Recognition of a tryptophan-edged, charged groove on a YdhG-like domain protein

The target is the YdhG-like domain-containing protein from Salisediminibacterium halotolerans, possibly one domain of a longer chain. The site considered here poses a mixed chemical problem. Two tryptophans and several smaller nonpolar side chains offer greasy surface, which rewards burial of carbon and aromatic rings. Close beside them lie arginines, a glutamate, a histidine, serines and exposed backbone, all of which lose water when covered and need polar or charged partners in return. A binder must therefore satisfy both kinds of surface at once. The binder studied was a 93-residue helical miniprotein, altered by a series of replacements, each made on the best design so far, called the incumbent. Structures and outcomes alike were computed; any change in binding described below is a prediction, not a measurement.

Target sequence: MIEFYEYLQHIDNEHHREKVADILQWLKAEYPQLDAQMKWNTPMFTDSGSFIIGLSTAKGHISIALEQDVIAQFEEAIEQAGYSQTERMFRIRWGEDVDYDLLKKIVDEAIEKKQGQTTFWQ
Starting binder sequence: NEEEIINEAFERLLEILRKRFSELKNEKSKILDDFIRSYLRRYVENGGPPKNFFSSELLSKLADYLKEKGIDYKDFLWFFYIQADKVLDELLN

Predicted starting complex, target first:
């Protein structure tokens, strides 16, 4: 978590900071094979240089950023979890629980889709 | 009102984009302006992030413009969507 320390310190609300830290720590623990880094002032996880998942925050929510085909594949599951979404992200409001079962399915699929790829974007 | 929100978001996003992509500094571009305003208007009219937006024509013009400036199209779109989400969430809430 040292790589995200400064990012987390800029989140003033303690509840928001803890929620973000929990997600980032969960990702590191579940996916030790992914490279955790800061890119464009944003926490990101890559697999052999290829983008898997990113996280950003806004006033009312956390945004989980993903490749477009991953978002499209999980469109219904994301909706069922109660999260709004765009082509490239879904949003978890600060008062909402993080659905880690869904997140695991999403990240597992993102990794599988990127097998053999060495470019950052698909 | 919606137009005031769109105009404020546009100014904030353009400044953010110019700070991130030095190739856009001091640049006046109808293509870039049309892209940003079209996205913002659709976001506000939809009451949230749009799932599908833009004709292939608008995206093609943006891609050509960014290529000419030496900006990676996917880097730009990813950064733009993240920043648009932040700016609009602040202005709408």
């Amino acid at each position: 978590m040292i790589e995200f320390y400064e990012y987390l310190q800029h989140i003033d609300n303690e509840h928001h900071r803890e929620k973000v830290a929990d997600i980032l720590q969960w990702l590191k623990a579940e996916y030790p094979q992914l490279d955790a880094q800061m890119k464009w002032n944003t926490p990101m996880f890559t697999d052999s240089g290829s983008f898997i998942i990113g996280l950003s925050t806004a006033k009312g929510h956390i945004s989980i950023a993903l490749e477009q085909d991953v978002i499209a594949q999980f469109e219904e599951a994301i909706e069922q979890a109660g999260y709004s979404q765009t082509e490239r992200m879904f949003r978890i409001r600060w008062g909402e629980d993080v659905d880690y079962d869904l997140l695991k399915k999403i990240v597992d699929e993102a990794i599988e889709k990127k097998q053999g790829q060495t470019t950052f974007w698909q | 009102n919606e137009e005031e929100i769109i105009n404020e978001a546009f100014e904030r996003l353009l400044e953010i984009l110019r700070k991130r992509f030095s190739e856009l500094k001091n640049e006046k571009s109808k293509i870039l302006d049309d892209f940003i305003r079209s996205y913002l208007r659709r976001y506000v009219e939809n009451g949230g992030p749009p799932k599908n937006f833009f004709s292939s024509e608008l995206l093609s013009k943006l891609a050509d413009y960014l290529k000419e400036k030496g900006i990676d199209y996917k880097d730009f779109l990813w950064f733009f969507y993240i920043q648009a989400d932040k700016v609009l969430d602040e202005l709408l809430n």

In the modelled starting complex, the binder's helix 4 supplied most of the contacts. Its W78 lay against the target's W40, T42, M44 and W121, while D75 touched W40 and hydrogen-bonded to W121. Farther along, D85 paired with the target's R91 and hydrogen-bonded to H61 and S63, K86 covered T57 and A58, and D89 hydrogen-bonded to the backbone of K59 and G60. A binder loop containing P49, K51 and F53 approached the target's segment from S84 to R91, and R20 on helix 1 rested on W40.

The first variant carried the replacement K30S, on the binder's helix 2. Predicted binding was about unchanged, and the incumbent stayed as it was. Neither the lysine nor the serine had a lasting contact with the target in the models. Exchanging a long, charged side chain for a small polar one probably mattered little because the position faced away from the interface.

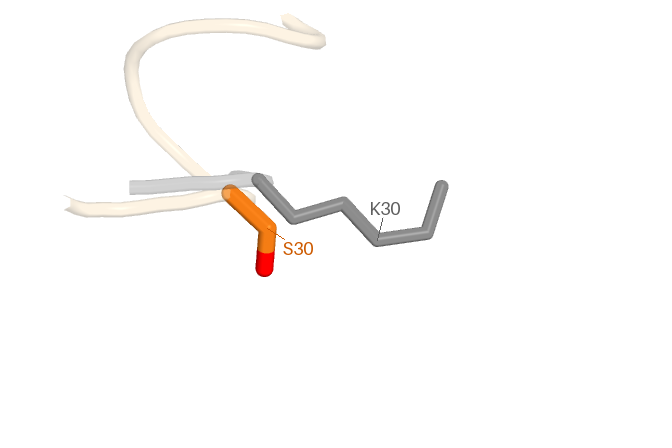
K30S on the binder, with the old side chain in gray and the new one in orange; target residues are blue in these close-ups, but none is close enough to be drawn here. In every panel, a dashed line is a polar contact in that particular model; some don't hold up in repeat predictions, and the text doesn't count them.

The next variant tested K86T, on helix 4. It was predicted to bind far worse, and the incumbent was retained. K86 had lain along the target's T57 and A58. With threonine, the modelling gave no reliable placement of the binder, so no replacement contacts could be read. Threonine is shorter and uncharged, and a plausible inference is that it could not cover the surface that lysine's long chain had reached.

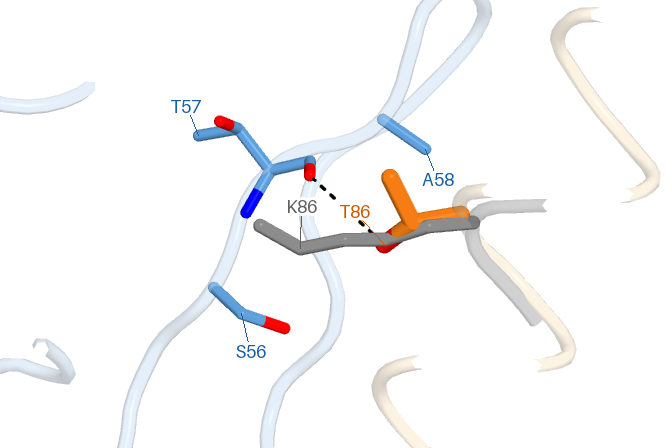
K86T on the binder, beside the target's S56, T57 and A58.

D75E, also on helix 4, kept the negative charge and lengthened the side chain by one carbon. This variant ranked far worse in the prediction and was not carried forward. D75 had touched the target's W40 and hydrogen-bonded to W121; the glutamate model gave no dependable pose from which to read contacts. Since charge was conserved, the added length is the likelier source of trouble, though the models do not show how it acted.

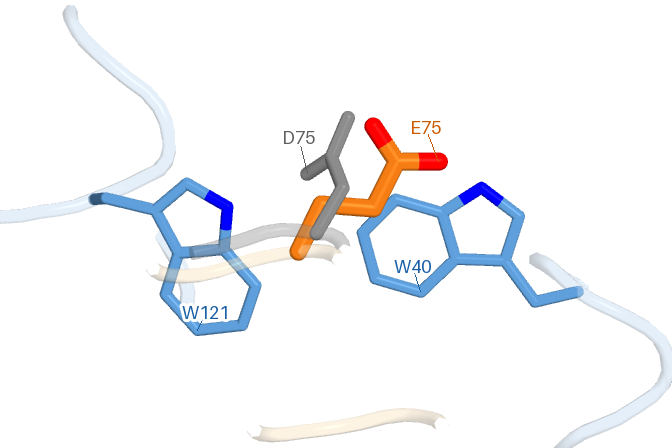
D75E on the binder, beside the target's W40 and W121.

Attention then moved to the binder's loop, with F53D. The variant came out ahead in the prediction and became the new incumbent. F53 had formed a hydrogen bond to the target's E87 through its own backbone; D53 made only marginal contact with that residue. Elsewhere, the binder's K86 gained a side-chain hydrogen bond to the backbone of T57 but gave up its packing against A58. These contacts do not clearly account for the gain, particularly as an aspartate near a glutamate is not an obvious match.

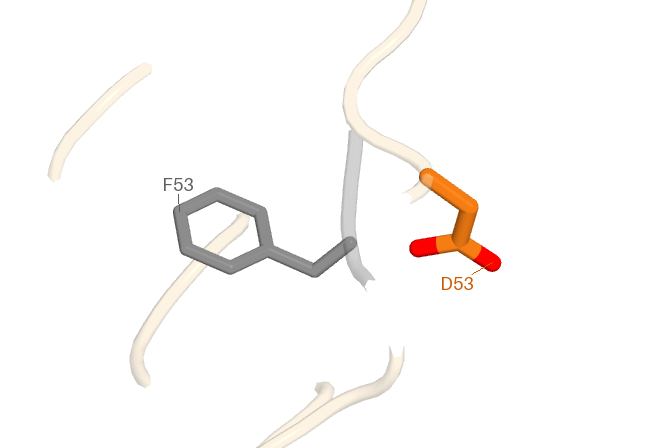
F53D on the binder; no target residue is close enough to be drawn.

The following variant combined K74G, Y81L and E90D, all on helix 4. Predicted binding was about the same, so the incumbent remained in place. K74 had covered the target's W121 and hydrogen-bonded to the backbone of Q122, whereas G74 kept only a slight contact with W121. L81 still lay against the target's R88, as Y81 had, and both E90 and D90 lightly met K59. The combined result suggests that the lost lysine contacts were either dispensable or offset, but it cannot assign a separate effect to any of the three.

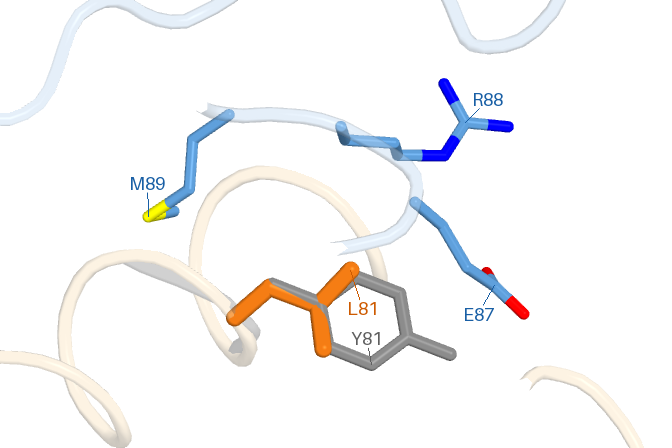
Y81L, one of three replacements in this variant, beside the target's E87, R88 and M89.

P49Q returned to the loop. This variant ranked far better in the prediction, and it replaced the incumbent. P49 had packed against the target's T86 and R91. Q49 instead met S84 and Q85, and its side chain hydrogen-bonded to the backbone of Q85. Nearby, the binder's G48 gained a backbone hydrogen bond to R91, and P50 came to rest on T86. Glutamine's polar side chain can satisfy exposed backbone in a way proline's cannot, which offers a reasonable explanation for the large predicted gain.

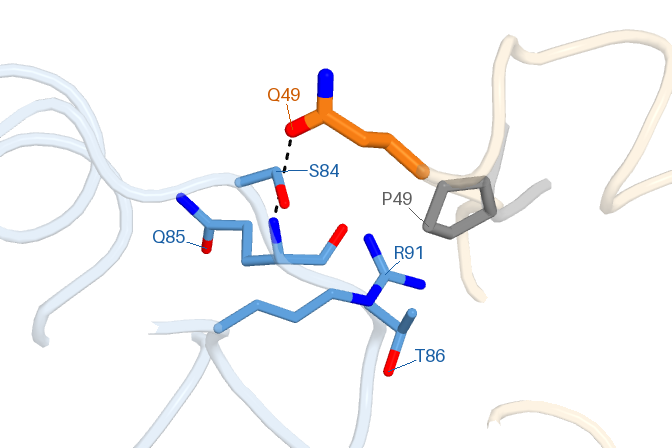
P49Q on the binder, beside the target's S84, Q85, T86 and R91.

In the same loop, F54L exchanged an aromatic side chain for a smaller, branched nonpolar one. It was predicted to be neutral, and the incumbent was kept. F54 had only a glancing contact with the target's E87, and L54 had none that persisted. With so little contact to begin with, the position probably contributed little directly to recognition.

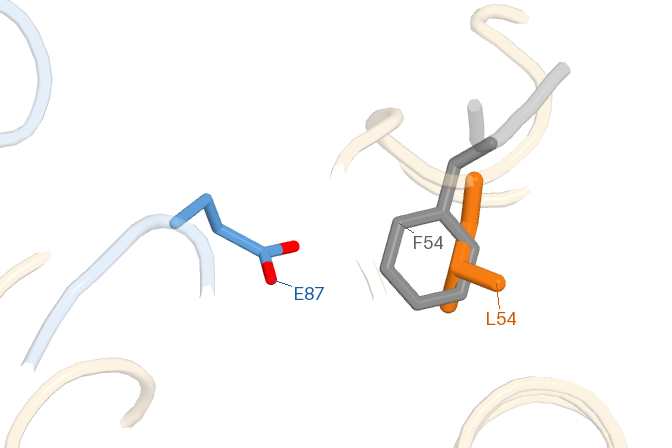
F54L on the binder, beside the target's E87.

R18S, on helix 1, removed a positive charge. The variant ranked about level with the incumbent in the prediction and was set aside. Neither side chain at position 18 held a contact with the target. Other parts of the modelled interface did shift: Q49 no longer packed against Q85, and the binder's K51 lost its salt bridge with the target's E75. That the ranking held suggests neither contact was decisive in this setting.

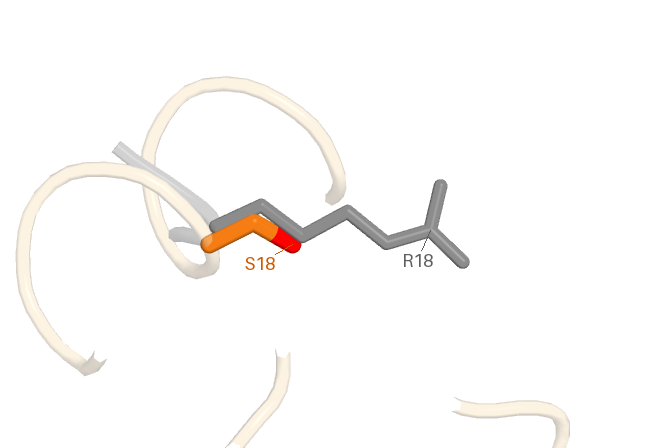
R18S on the binder; no target residue is close enough to be drawn.

Another variant joined R20M on helix 1 to K74E and I82K on helix 4. It was predicted to bind far worse, leaving the incumbent unchanged. R20 had packed against the target's W40, but M20 had no lasting contact. K74 had engaged W121 and the backbone of Q122; E74 instead hydrogen-bonded to S56, H61 and S63, touched M89 and formed a salt bridge with R91. I82 had rested on S56, whereas K82 paired with E67 and met W121. Contacts with Q85 through Q49 and with the T57 backbone through K86 also disappeared. The new partners suggest a displaced binding pose, in which fresh charge pairs did not compensate for the old arrangement. The separate contributions remain unknown.

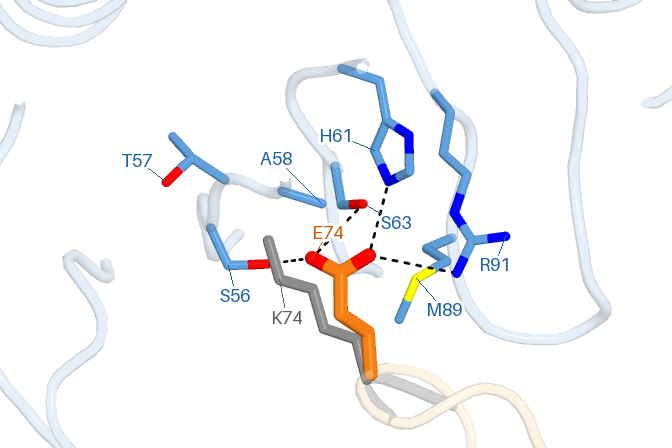
K74E, one of three replacements in this variant, with the old binder laid onto the new pose, beside the target's S56, T57, A58, H61, S63, M89 and R91.

E90D was then tried alone, near the end of helix 4. Predicted binding was about unchanged, and the incumbent stood. Both acids made only a slight contact with the target's K59. They carry the same charge, so the shorter side chain probably altered little. The salt bridge between the binder's K51 and the target's E75 was again absent from the model, without a noticeable change in rank.

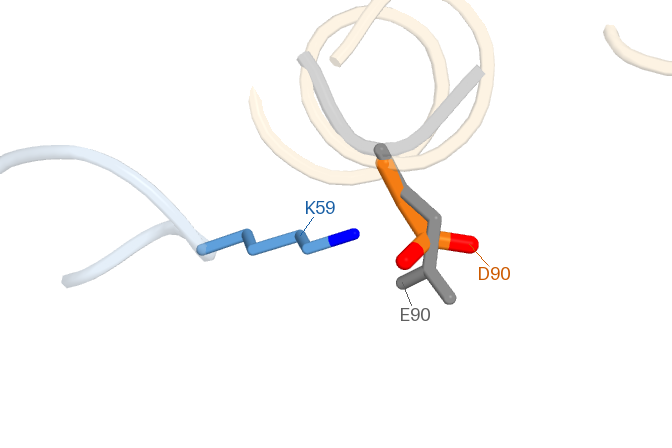
E90D on the binder, beside the target's K59.

On helix 1, R20L replaced a charged side chain with a nonpolar one. The prediction placed it about even with the incumbent, which was retained. Both R20 and L20 lay against the target's W40. The tryptophan presents a broad nonpolar surface, and leucine could apparently cover it about as well as the carbon chain of arginine; the positive charge seems not to have been essential there.

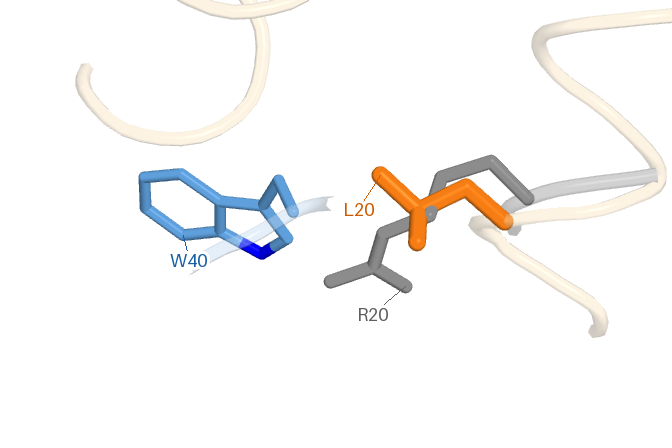
R20L on the binder, beside the target's W40.

Q49N shortened the loop side chain by one carbon while keeping its amide. The variant was predicted to be neutral, and Q49 was kept in the incumbent. N49 preserved the side-chain hydrogen bond to the backbone of the target's Q85 but lost the packing against S84 and Q85. The binder's N52 also gained a backbone hydrogen bond to E87. Retention of the amide's polar contact may explain why the shorter residue was tolerated.

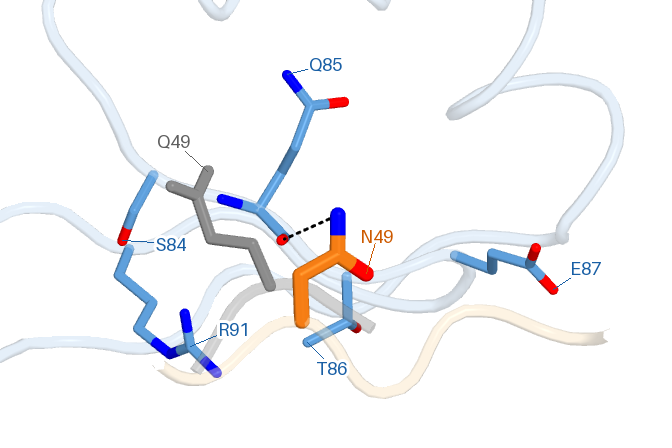
Q49N on the binder, beside the target's S84, Q85, T86, E87 and R91.

Three replacements came together next: R20Q on helix 1, N26G in a loop and W78F on helix 4. The variant was predicted to bind better, and all three entered the new incumbent. Q20 had only a slight contact with the target's W40, where R20 had packed, and position 26 made no lasting contact before or after. F78 kept the contacts with W40, M44 and W121 and added F51 and A65. The K51 salt bridge with E75 was lost. A smaller aromatic ring may suit this nonpolar pocket, but the gain belongs to the trio, since none of its members was tested alone.

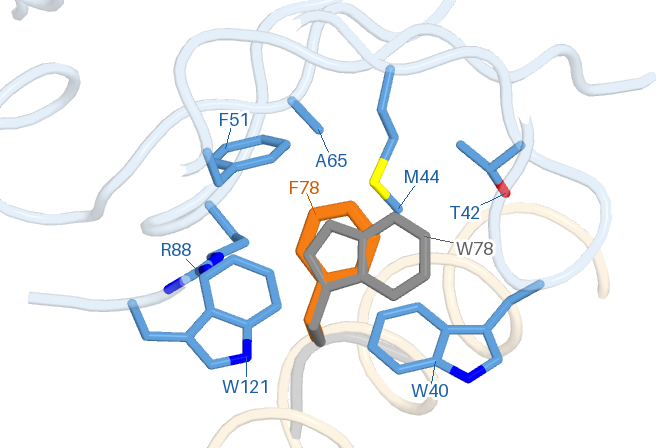
W78F, one of three replacements in this variant, beside the target's W40, T42, M44, F51, A65, R88 and W121.

Y39F, on helix 2, removed a hydroxyl group while leaving the aromatic ring. Predicted binding was about unchanged, and Y39 remained in the incumbent. Y39 had lightly touched the target's T86 and E87; F39 had no persistent contact. Elsewhere, the binder's Y81 gained a hydrogen bond to E87. The weak original contact is consistent with the small effect.

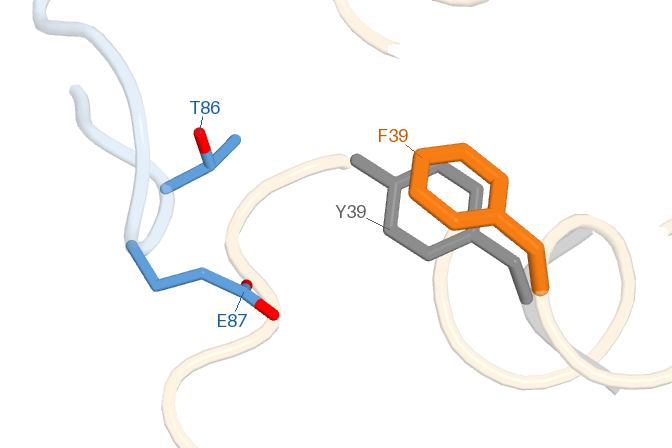
Y39F on the binder, beside the target's T86 and E87.

The next variant combined F54M in the loop with F78L and D85P on helix 4. It ranked far worse in the prediction, and the incumbent was preserved. M54 lost the slight contact F54 had made with E87. L78 still met W40, M44, F51 and W121 but no longer A65. At position 85, the hydrogen bonds to H61 and S63 and the salt bridge with R91 vanished, leaving only packing against M89. The binder's D89 also lost its contacts with A58 and the K59 backbone, and I82 left S56, while D75 gained a salt bridge with K39. Proline is poorly suited to the interior of a helix and cannot replace aspartate's charge, a likely liability, but the trio does not isolate its effect.

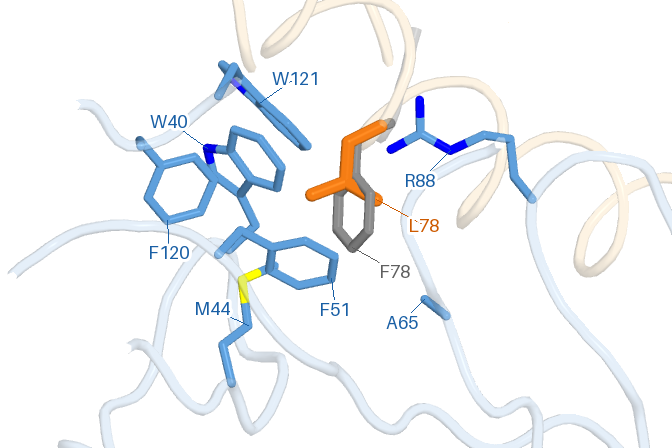
F78L, one of three replacements in this variant, beside the target's W40, M44, F51, A65, R88, F120 and W121.

F78Q tested that helix 4 position by itself. The variant was predicted to bind far worse, and F78 was retained. Q78 still touched the target's W40 and W121 but lost M44, F51 and A65. The binder's R42 lost its salt bridge with E87, I82 moved from S56 to W40, and K86 lost its hydrogen bond to the T57 backbone; D75 gained a salt bridge with K39. A polar amide is a poor substitute for an aromatic ring against largely nonpolar surface, which probably underlies the large predicted loss.

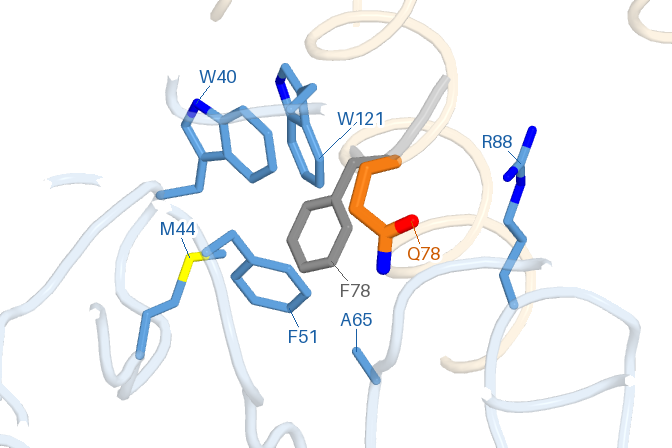
F78Q on the binder, beside the target's W40, M44, F51, A65, R88 and W121.

Another combination placed Q49R and F54W in the loop and D85L on helix 4. It came out far behind in the prediction, and the incumbent was not changed. R49 exchanged Q49's contacts with S84 and the Q85 backbone for a salt bridge with the target's E79. W54 had no lasting contact. L85 still packed against M89 but lost the hydrogen bonds to H61 and S63 and the salt bridge with R91. Smaller shifts occurred around the loop and helix 4. Leucine cannot answer the charge of R91, which may have contributed, although the three replacements cannot be separated.

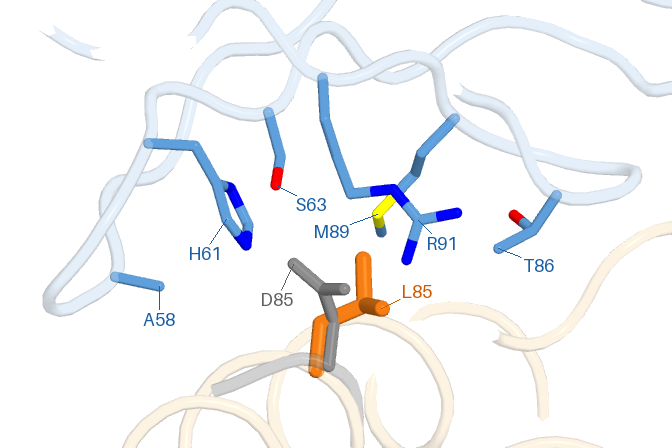
D85L, one of three replacements in this variant, beside the target's A58, H61, S63, T86, M89 and R91.

R42K, on helix 2, retained a positive charge in a different side chain. It was predicted to be neutral, and R42 stayed in the incumbent. R42 had formed a salt bridge with the target's E87, whereas K42 held no contact in the model. The unchanged ranking suggests that this salt bridge added little to predicted binding in this context.

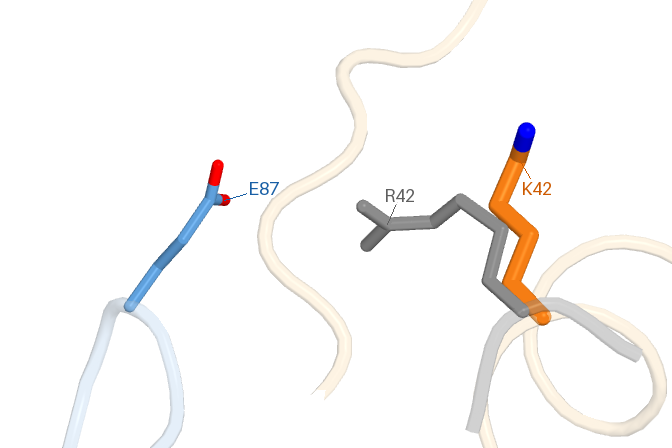
R42K on the binder, beside the target's E87.

The overall best design therefore carried F53D, P49Q, R20Q, N26G and W78F. It was predicted to bind far better than the starting design, with a confidently modelled interface.

Final binder sequence: NEEEIINEAFERLLEILRKQFSELKGEKSKILDDFIRSYLRRYVENGGQPKNDFSSELLSKLADYLKEKGIDYKDFLFFFYIQADKVLDELLN

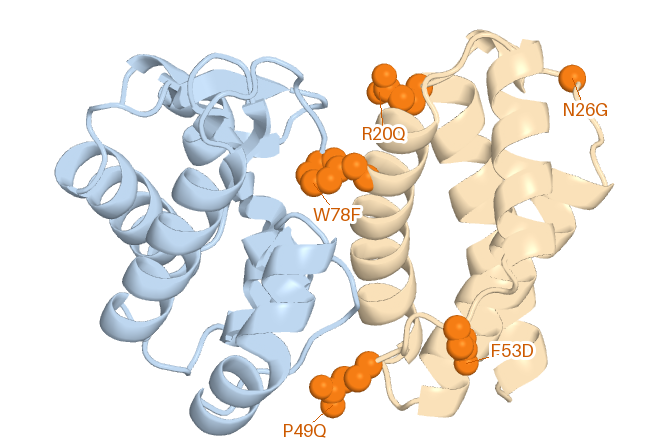
The whole final complex, with the target in pale blue, the binder in pale orange and the side chains that differ from the start shown as orange spheres.

Taken together, the predictions favor a binder that keeps helix 4 across the target's tryptophans and polar groove. At position 78 they favor an aromatic side chain over W40, M44, F51, A65 and W121. Phenylalanine served in the best design, glutamine alone was strongly disfavored, and leucine appeared only in a losing combination. Whether phenylalanine itself improves on tryptophan remains open. At 75, aspartate is favored beside W40 and W121; even glutamate, with the same charge, was strongly disfavored in the starting design. At 86, a long, positively charged lysine is favored near T57 and A58, and the shorter threonine is best avoided.

Aspartate at 85 suits the target's H61, S63 and R91 chemically, and both variants that removed it ranked far worse. Each also changed other positions, so this advice is strong in chemical sense but unproven in isolation. In the loop, the predictions favor a polar amide at 49, where glutamine clearly outranked proline and asparagine did about as well as glutamine. Arginine there was tested only in a losing combination. Aspartate is favored over phenylalanine at 53, for reasons the contacts leave unclear.

Other positions appear more permissive. Position 20 accepted leucine without a predicted change, and glutamine belonged to an improved trio; methionine occurred only in a losing one. Single replacements K30S, R18S, F54L, Y39F, E90D and R42K were all about neutral, so these places offer room for adjustment, within the residues tried. At 74, glycine was tolerated in one combination while glutamate appeared in a poor one, which argues for caution about reversing the charge there. The broader lesson is to match aromatic surface with an aromatic ring, pair R91 with an acid, and offer polar groups to exposed backbone, while remembering that a newly modelled salt bridge does not by itself signal better predicted binding.